Researcher: This site mixes charged and polar side chains with hydrophobic ones and exposed backbone, so a binder must make up for the water it displaces. The target is an ArsR family transcriptional regulator from Halobacteria, possibly just one domain, and the binder is a nanobody.

The target sequence is: MNGRQSKRADEPTPRDHGHDGQPELADISTETVCDLLGDRYARRLLTLLVERPRTGRELIEETDMSRPTVYRRLGRLRTSGLVRTETELDTDGHHRNRFYATVNGCDFAVGDTGIETRVRPSDDDRSGRGGSITSGHDE

The starting nanobody is: QVQLVESGGGLVQPGGRLRLSCAASGFNFSDGVIQWYRQSPGTERELVAAIDPWDPPTDYGDSVKGRFTISRDNAKTTVYLEMNSLKPEDTATYYCSARHGLLIYWGRGTQVTVSS

Structure prediction before any mutation:
């Protein structure tokens, strides 16, 4: 029902990036960041996930949100790139999803052309380096 | 190690059809946004089609709407691009791209040539 057409995460920049499996870092549009951070439910979920990764069950238990509300907002957060999911095996042998924030902060600037945002990727979501430039052989 | 392997390209006559495949591994495929891009010599890379994993809305470039169809098979961790009514203008190298979280991965590409 939402007619925003706000689409996918930002398009990759096609410069100097090999096609041989070297990942690029997506840039999330200011419109997407503002829309999601303007939604109190998405903001609450993201706040919890920045603190630590959580399963959907944990998110439902820790917020007074209904299951559909939680998963609807997680879907939007995943589409934006602010949240990613890993599948894990629980103690009962069933698969479940654990949700991770991909960022640990966001900077806002207000200027002549409006609002600009820049997300700060978490260590695990940088360009495949594990959030560190400690290995000289990768440079 | 993430791998994206495109296949299904080739030489085809105008009006023909092809089906491209992108076999993916090394990331949570059910959480990945998969896109097809193409690039002709001397041009910029352009988006052809995209498919989201959790709500199957698809998106298409204006030049291919109605002719191309993107789909996914989670069991095979593969995305397909069905290309119908091919035109010489569709001649390009087609690349598969996957985004998971903030990281974007690229395949090596497969060549499609539409020529009589």
């Amino acid at each position: 029902m939402n007619g925003r057409q706000s689409k996918r995460a930002d398009e990759p920049t096609p410069r100097d990036h090999g096609h041989d499996g070297q990942p690029e870092l997506a840039d999330i549009s200011t419109e997407t960041v503002c829309d999601l951070l303007g939604d109190r439910y998405a903001r609450r979920l993201l706040t919890l996930l920045v603190e630590r990764p959580r399963t959907g069950r944990e998110l439902i238990e820790e917020t007074d949100m209904s299951r559909p509300t939680v998963y609807r907002r997680l879907g939007r957060l995943r589409t934006s790139g602010l949240v990613r999911t890993e599948t894990e095996l629980d103690t009962d042998g069933h698969h479940r999803n654990r949700f991770y924030a991909t960022v640990n902060g966001c900077d806002f600037a207000v200027g002549d052309t409006g609002i600009e945002t820049r997300v700060r990727p978490s260590d695990d979501d940088r360009s495949g380096r594990g959030g560190s430039i400690t290995s000289g052989h990768d440079e | 190690q993430v791998q994206l392997v495109e296949s299904g390209g080739g030489l085809v006559q105008p009006g023909g059809r092809l089906r491209l495949s992108c076999a993916a591994s090394g990331f949570n495929f059910s959480d990945g946004v998969i896109q097809w891009y193409r690039q002709s010599p001397g041009t910029e890379r352009e988006l052809v089609a995209a498919i989201d994993p959790w709500d199957p809305p698809t998106d298409y470039g204006d030049s291919v709407k109605g002719r191309f169809t993107i789909s996914r098979d989670n069991a095979k961790t593969t995305v397909y691009l069905e290309m119908n009514s091919l035109k010489p203008e569709d001649t390009a190298t087609y690349y598969c791209s996957a985004r998971h979280g903030l990281l974007i991965y690229w395949g090596r590409g497969t060549q499609v040539t539409v020529s009589s």

Modeller: All structures and effects here come from prediction, with no experiment to confirm them. Numbering is sequential along each chain, without an antibody scheme. Initially, the binder's CDR1 and CDR2 meet the target around Arg78 and Thr85, while CDR3 pairs backbone to backbone with target Glu24 and Ala26.

Researcher: What does H100L do in CDR3?

Modeller: It makes little predicted difference, so the starting design remains the current lead. His100 packs against target Arg84 and hydrogen-bonds to the Thr85 backbone, whereas leucine holds no lasting contact. The binder shifts and loses polar contacts from CDR1, but new packing, including its Trp54 against target Phe99, may compensate.

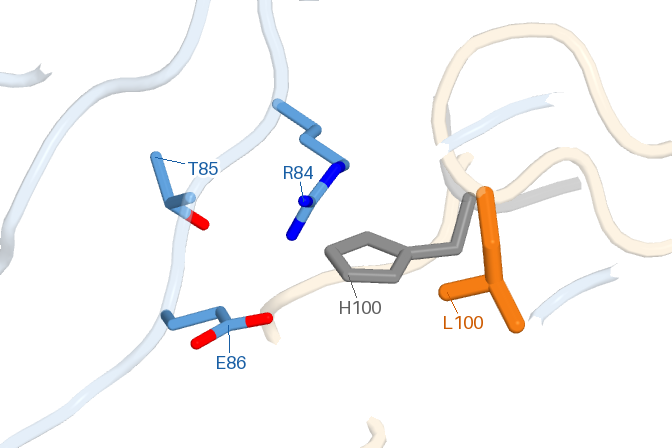
H100L is shown near target Arg84, Thr85 and Glu86, with the old side chain gray, the new one orange and target residues blue. Each close-up shows one of several predicted models, with close polar atoms joined by dashes; only those that persist from model to model count as bonds in the text.

Researcher: And N28V, in CDR1?

Modeller: That is a predicted gain, and it becomes the current lead. Valine gives up Asn28's hydrogen bond to the target's Thr85 backbone and makes no stable contact itself. As the binder repositions, its Asp31 trades a salt bridge with target Arg78 for a backbone hydrogen bond to it, packs on Glu86 and hydrogen-bonds to Thr87. The benefit may come from this rearrangement.

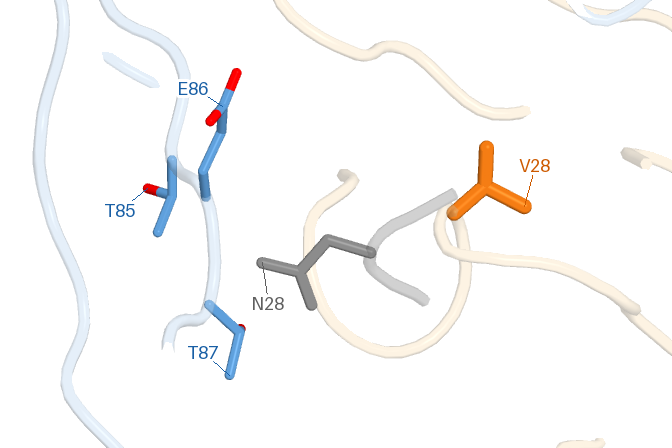
N28V is shown beside target Thr85, Glu86 and Thr87.

Researcher: How does S30D + D52G + L103F + Y105L fare?

Modeller: It brings a large predicted loss, with no reliable placement of the binder. In the current lead, Ser30 grazes target Thr87, Asp52 forms a salt bridge with Arg78, and Leu103 and Tyr105 rest on Pro23. Glycine cannot keep that salt bridge, but the blame cannot be assigned to any one mutation.

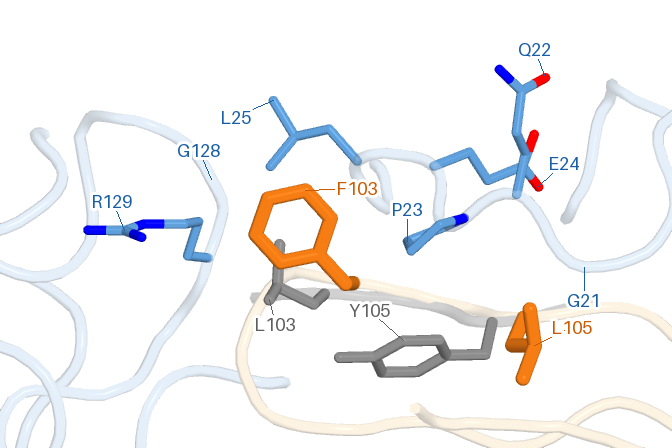
L103F and Y105L are shown near target Pro23, Glu24 and Leu25.

Researcher: What about R99L, in CDR3?

Modeller: The predicted loss is large. Arg99 lies against target Ser80 and hydrogen-bonds to its backbone, which leucine's side chain cannot do. Leucine touches target Pro12 instead, and the binder moves. Its Asp31 regains the salt bridge with target Arg78, but Asp52 loses its own, and Asp31 leaves Glu86 and Thr87. The disruption thus seems to spread beyond CDR3.

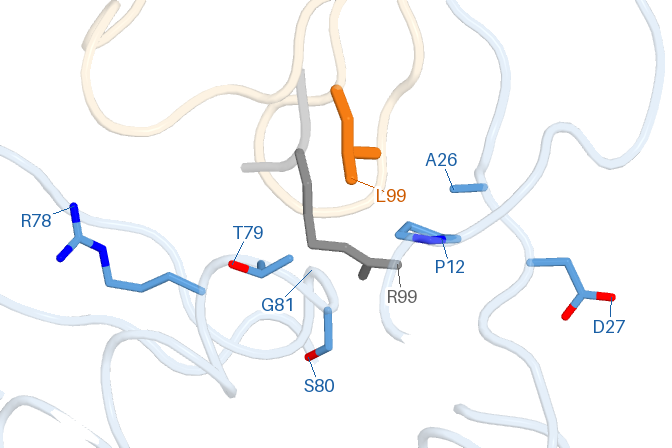
R99L is shown with target Pro12, Thr79 and Ser80.

Researcher: The next step is D59P, in CDR2.

Modeller: The prediction is essentially level, and the mutation is not kept. Neither aspartate nor proline maintains contact with the target. Backbone hydrogen bonds appear from CDR1 to target Arg78 and Thr85, without evident benefit.

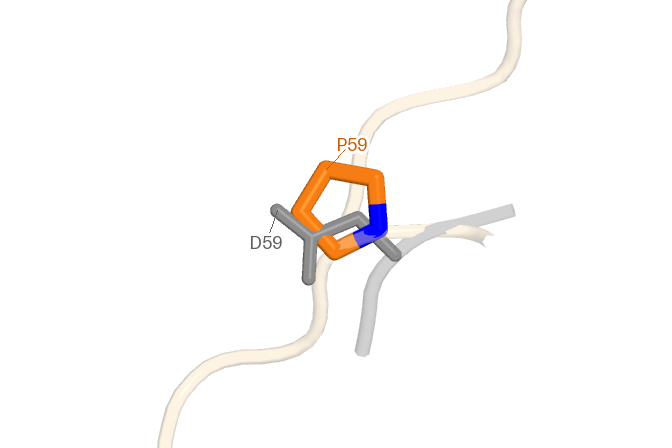
D59P is shown with no target residue close enough to draw.

Researcher: What happens with R99Y?

Modeller: A large predicted loss follows, and the binder has no dependable position. The aromatic ring may be unable to replace arginine's flexible reach to the target's Ser80 backbone, though there are no new contacts to confirm that.

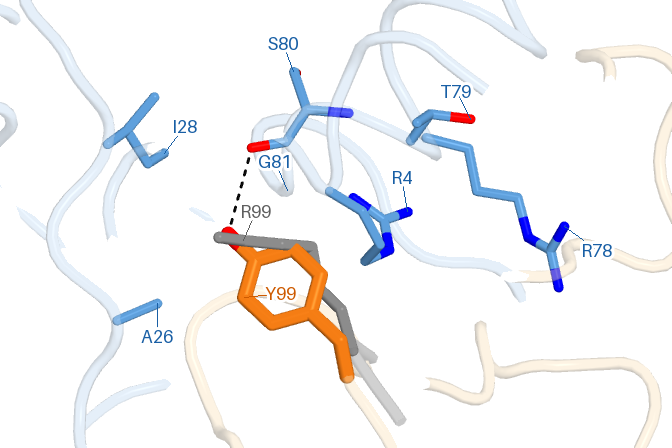
R99Y is shown near target Thr79, Ser80 and Gly81.

Researcher: And G101F, further along that loop?

Modeller: This gives a large predicted loss, with no trustworthy complex. Gly101 just brushes target Gly81, Val83, Arg84 and Thr102. There is probably too little room for a ring, or the loop may need a backbone shape that glycine adopts easily.

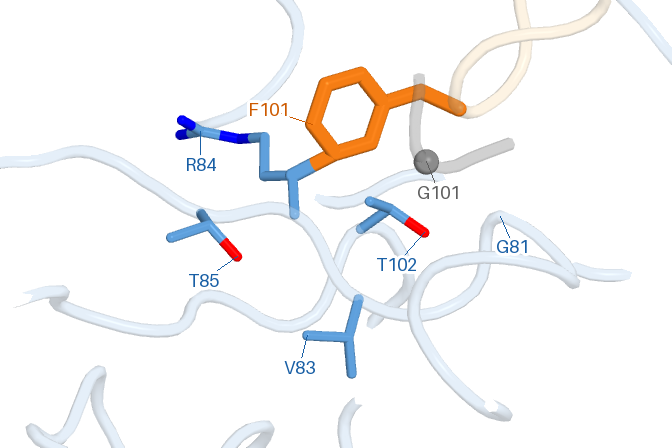
G101F is shown among target Gly81, Val83, Arg84 and Thr102.

Researcher: How about D31S + R99Y + H100Q + G101Y?

Modeller: Together they produce a large predicted loss and leave the binding arrangement unresolved. They replace side chains that contact target Ser80 and the stretch from Arg84 to Thr87, and put a ring in place of Gly101. R99Y alone is already damaging, so this says little about the others.

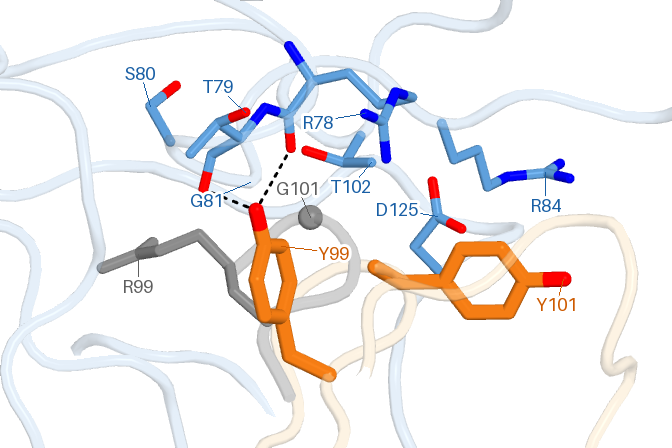
R99Y and G101Y are shown near target Ser80, Gly81, Arg84 and Thr102.

Researcher: What does L102K do?

Modeller: It causes a large predicted loss, and no convincing pose emerges. Leu102 nestles among target Leu25, Ile28, Thr102 and Pro121 while pairing its backbone with Ala26. Lysine would bring a charge into that mostly hydrophobic patch, probably at a high cost in lost hydration.

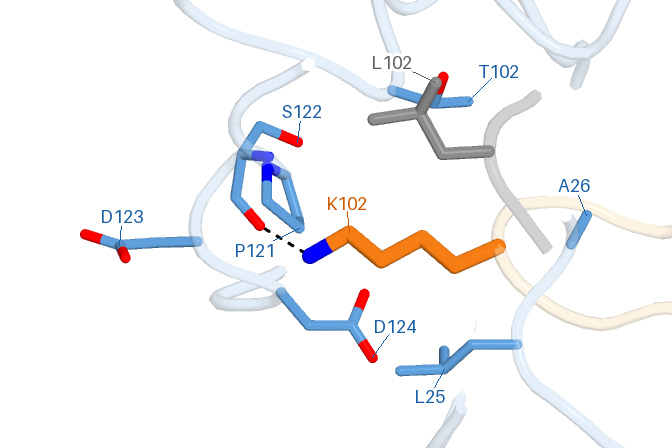
L102K is shown near target Leu25, Ala26, Thr102 and Pro121.

Researcher: And its neighbour, with L103Y?

Modeller: That step is a predicted loss. Tyrosine retains leucine's packing on target Pro23 and Leu25, reaches Gly128 and hydrogen-bonds to the Asp125 backbone. The binder also shifts, but the added contacts do not explain why it fares worse.

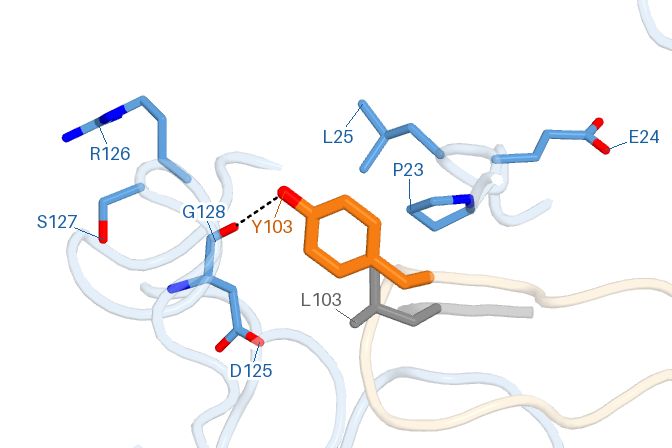
L103Y is shown with target Pro23, Leu25, Asp125 and Gly128.

Researcher: What comes of L102N?

Modeller: The predicted loss is large, and the binder's placement becomes uncertain. Asparagine is near leucine in size and uncharged, but polar. Taken with the lysine result, this suggests that the patch around target Leu25 and Ile28 needs a hydrophobic partner.

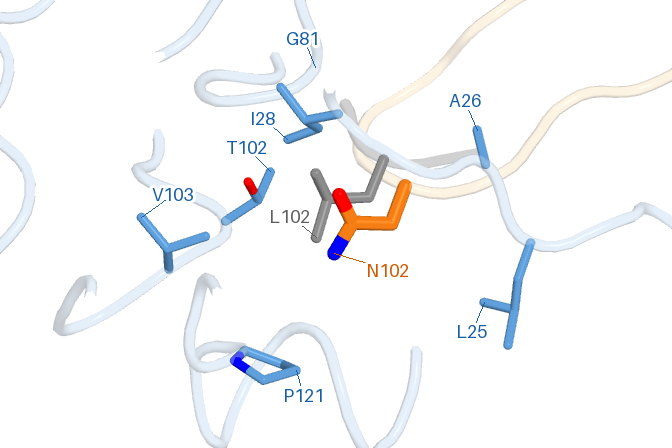
L102N is shown among target Leu25, Ile28, Thr102 and Pro121.

Researcher: How does L103Q compare with the current lead?

Modeller: It comes out about even in the prediction and is not adopted. In a shifted pose, glutamine still packs on target Pro23 and exchanges Leu25 for Ile133. This position apparently tolerates a flexible polar chain better than tyrosine's ring.

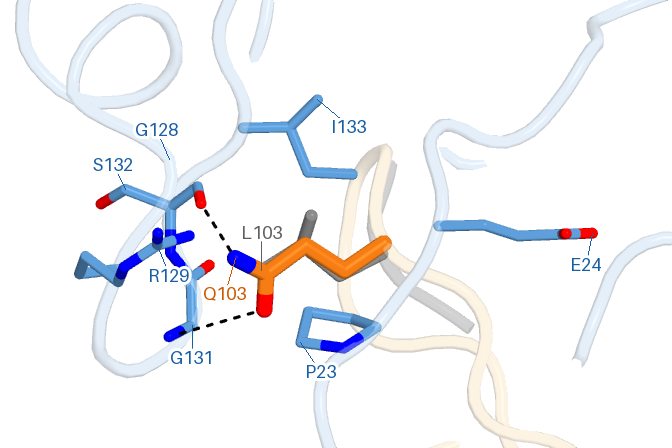
L103Q is shown near target Pro23 and Ile133.

Researcher: What about D31S on its own?

Modeller: There is no appreciable predicted change, so Asp31 stays. Serine keeps the backbone hydrogen bond to target Arg78 but drops the packing on Thr85 and Glu86 and the hydrogen bond to Thr87. Those contacts seem to contribute little overall.

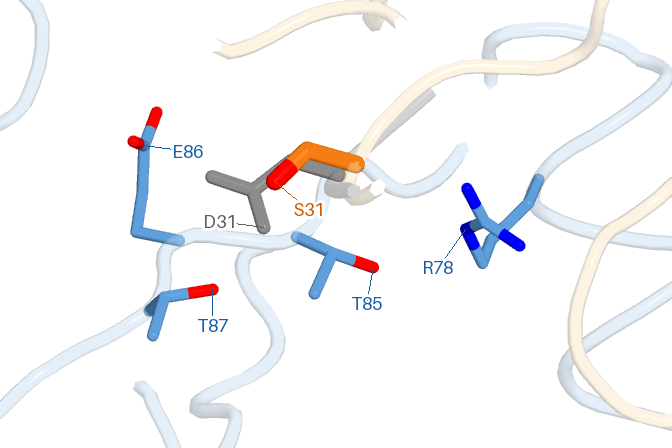
D31S is shown with target Arg78, Thr85, Glu86 and Thr87.

Researcher: And I34M + P53L + D59P + R99L?

Modeller: The combination is a predicted gain, and all four mutations enter the current lead. Binder positions 34 and 59 have no persistent target contact before or after, and position 53 loses a faint touch on Arg78. In the shifted pose, Leu99 packs on target Thr79, where arginine met Ser80, and binder Ile104 packs against target Glu24. R99L alone is a large predicted loss, so its effect appears to depend on its companions, perhaps through loop shape. No single mutation can take the credit.

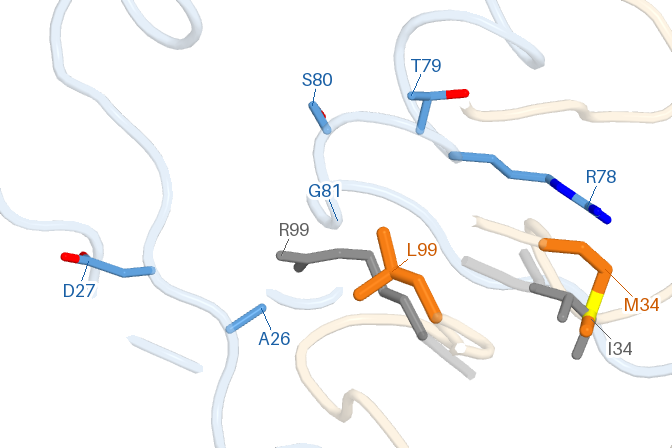
R99L and I34M are shown with target Arg78, Thr79 and Ser80.

Researcher: What does V28Y do?

Modeller: It yields a predicted gain and is carried forward. Where valine has no stable contact, tyrosine packs against target Thr87, His95, Gly136, His137 and Asp138. Its broad ring and hydroxyl plausibly suit this polar, histidine-bearing surface. Binder Phe27 and Asp31 also meet target Ile133, and Ser30 hydrogen-bonds to Thr87, although Asp31 stops packing on Thr85.

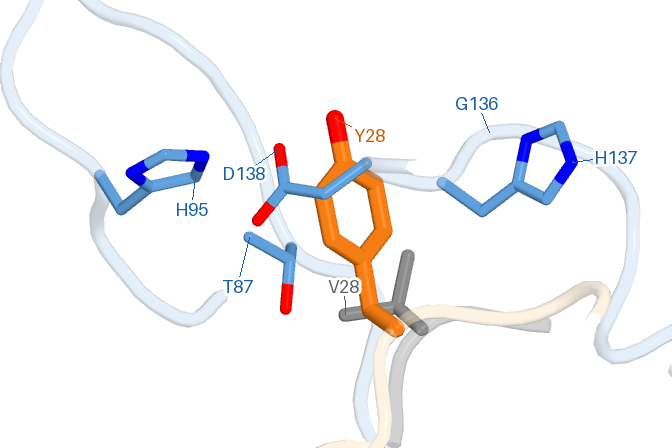
V28Y is shown with target Thr87, His95, Gly136, His137 and Asp138.

Researcher: Which design is best overall?

Modeller: The current lead, which differs from the start by N28Y + I34M + P53L + D59P + R99L. It represents a large predicted gain, with a confidently modelled interface.

Its sequence is: QVQLVESGGGLVQPGGRLRLSCAASGFYFSDGVMQWYRQSPGTERELVAAIDLWDPPTPYGDSVKGRFTISRDNAKTTVYLEMNSLKPEDTATYYCSALHGLLIYWGRGTQVTVSS

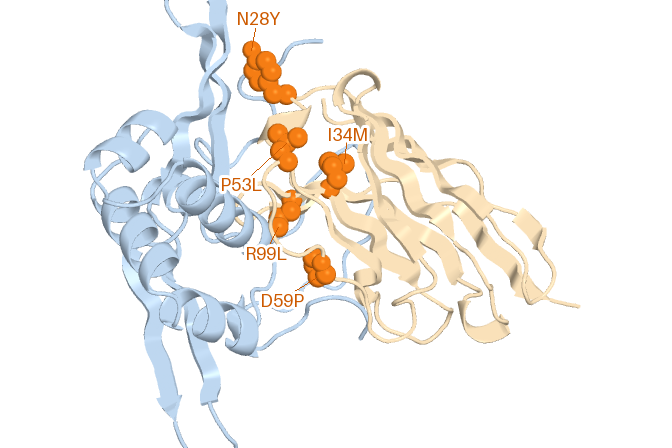
The whole final complex is shown with the target pale blue, the binder pale orange and side chains that differ from the start as orange spheres.

Researcher: So what does this target want from a binder?

Modeller: The predictions favor a CDR3 that pairs its backbone with target Glu24 and Ala26, with glycine at binder position 101 and a hydrophobic leucine at 102. They also favor tyrosine at 28, reaching target His95 and His137. The best model has binder Asp52 in a salt bridge with target Arg78 and Trp54 against Tyr71 and Phe99, though neither is changed in isolation.

Binder positions 31 and 100 look more forgiving, accepting serine and leucine respectively, and 103 accepts glutamine. Position 99 depends on context, with leucine favored only alongside the accompanying mutations. The predictions argue against a ring at 101, a charged or polar side chain at 102, and tyrosine at 99 or 103.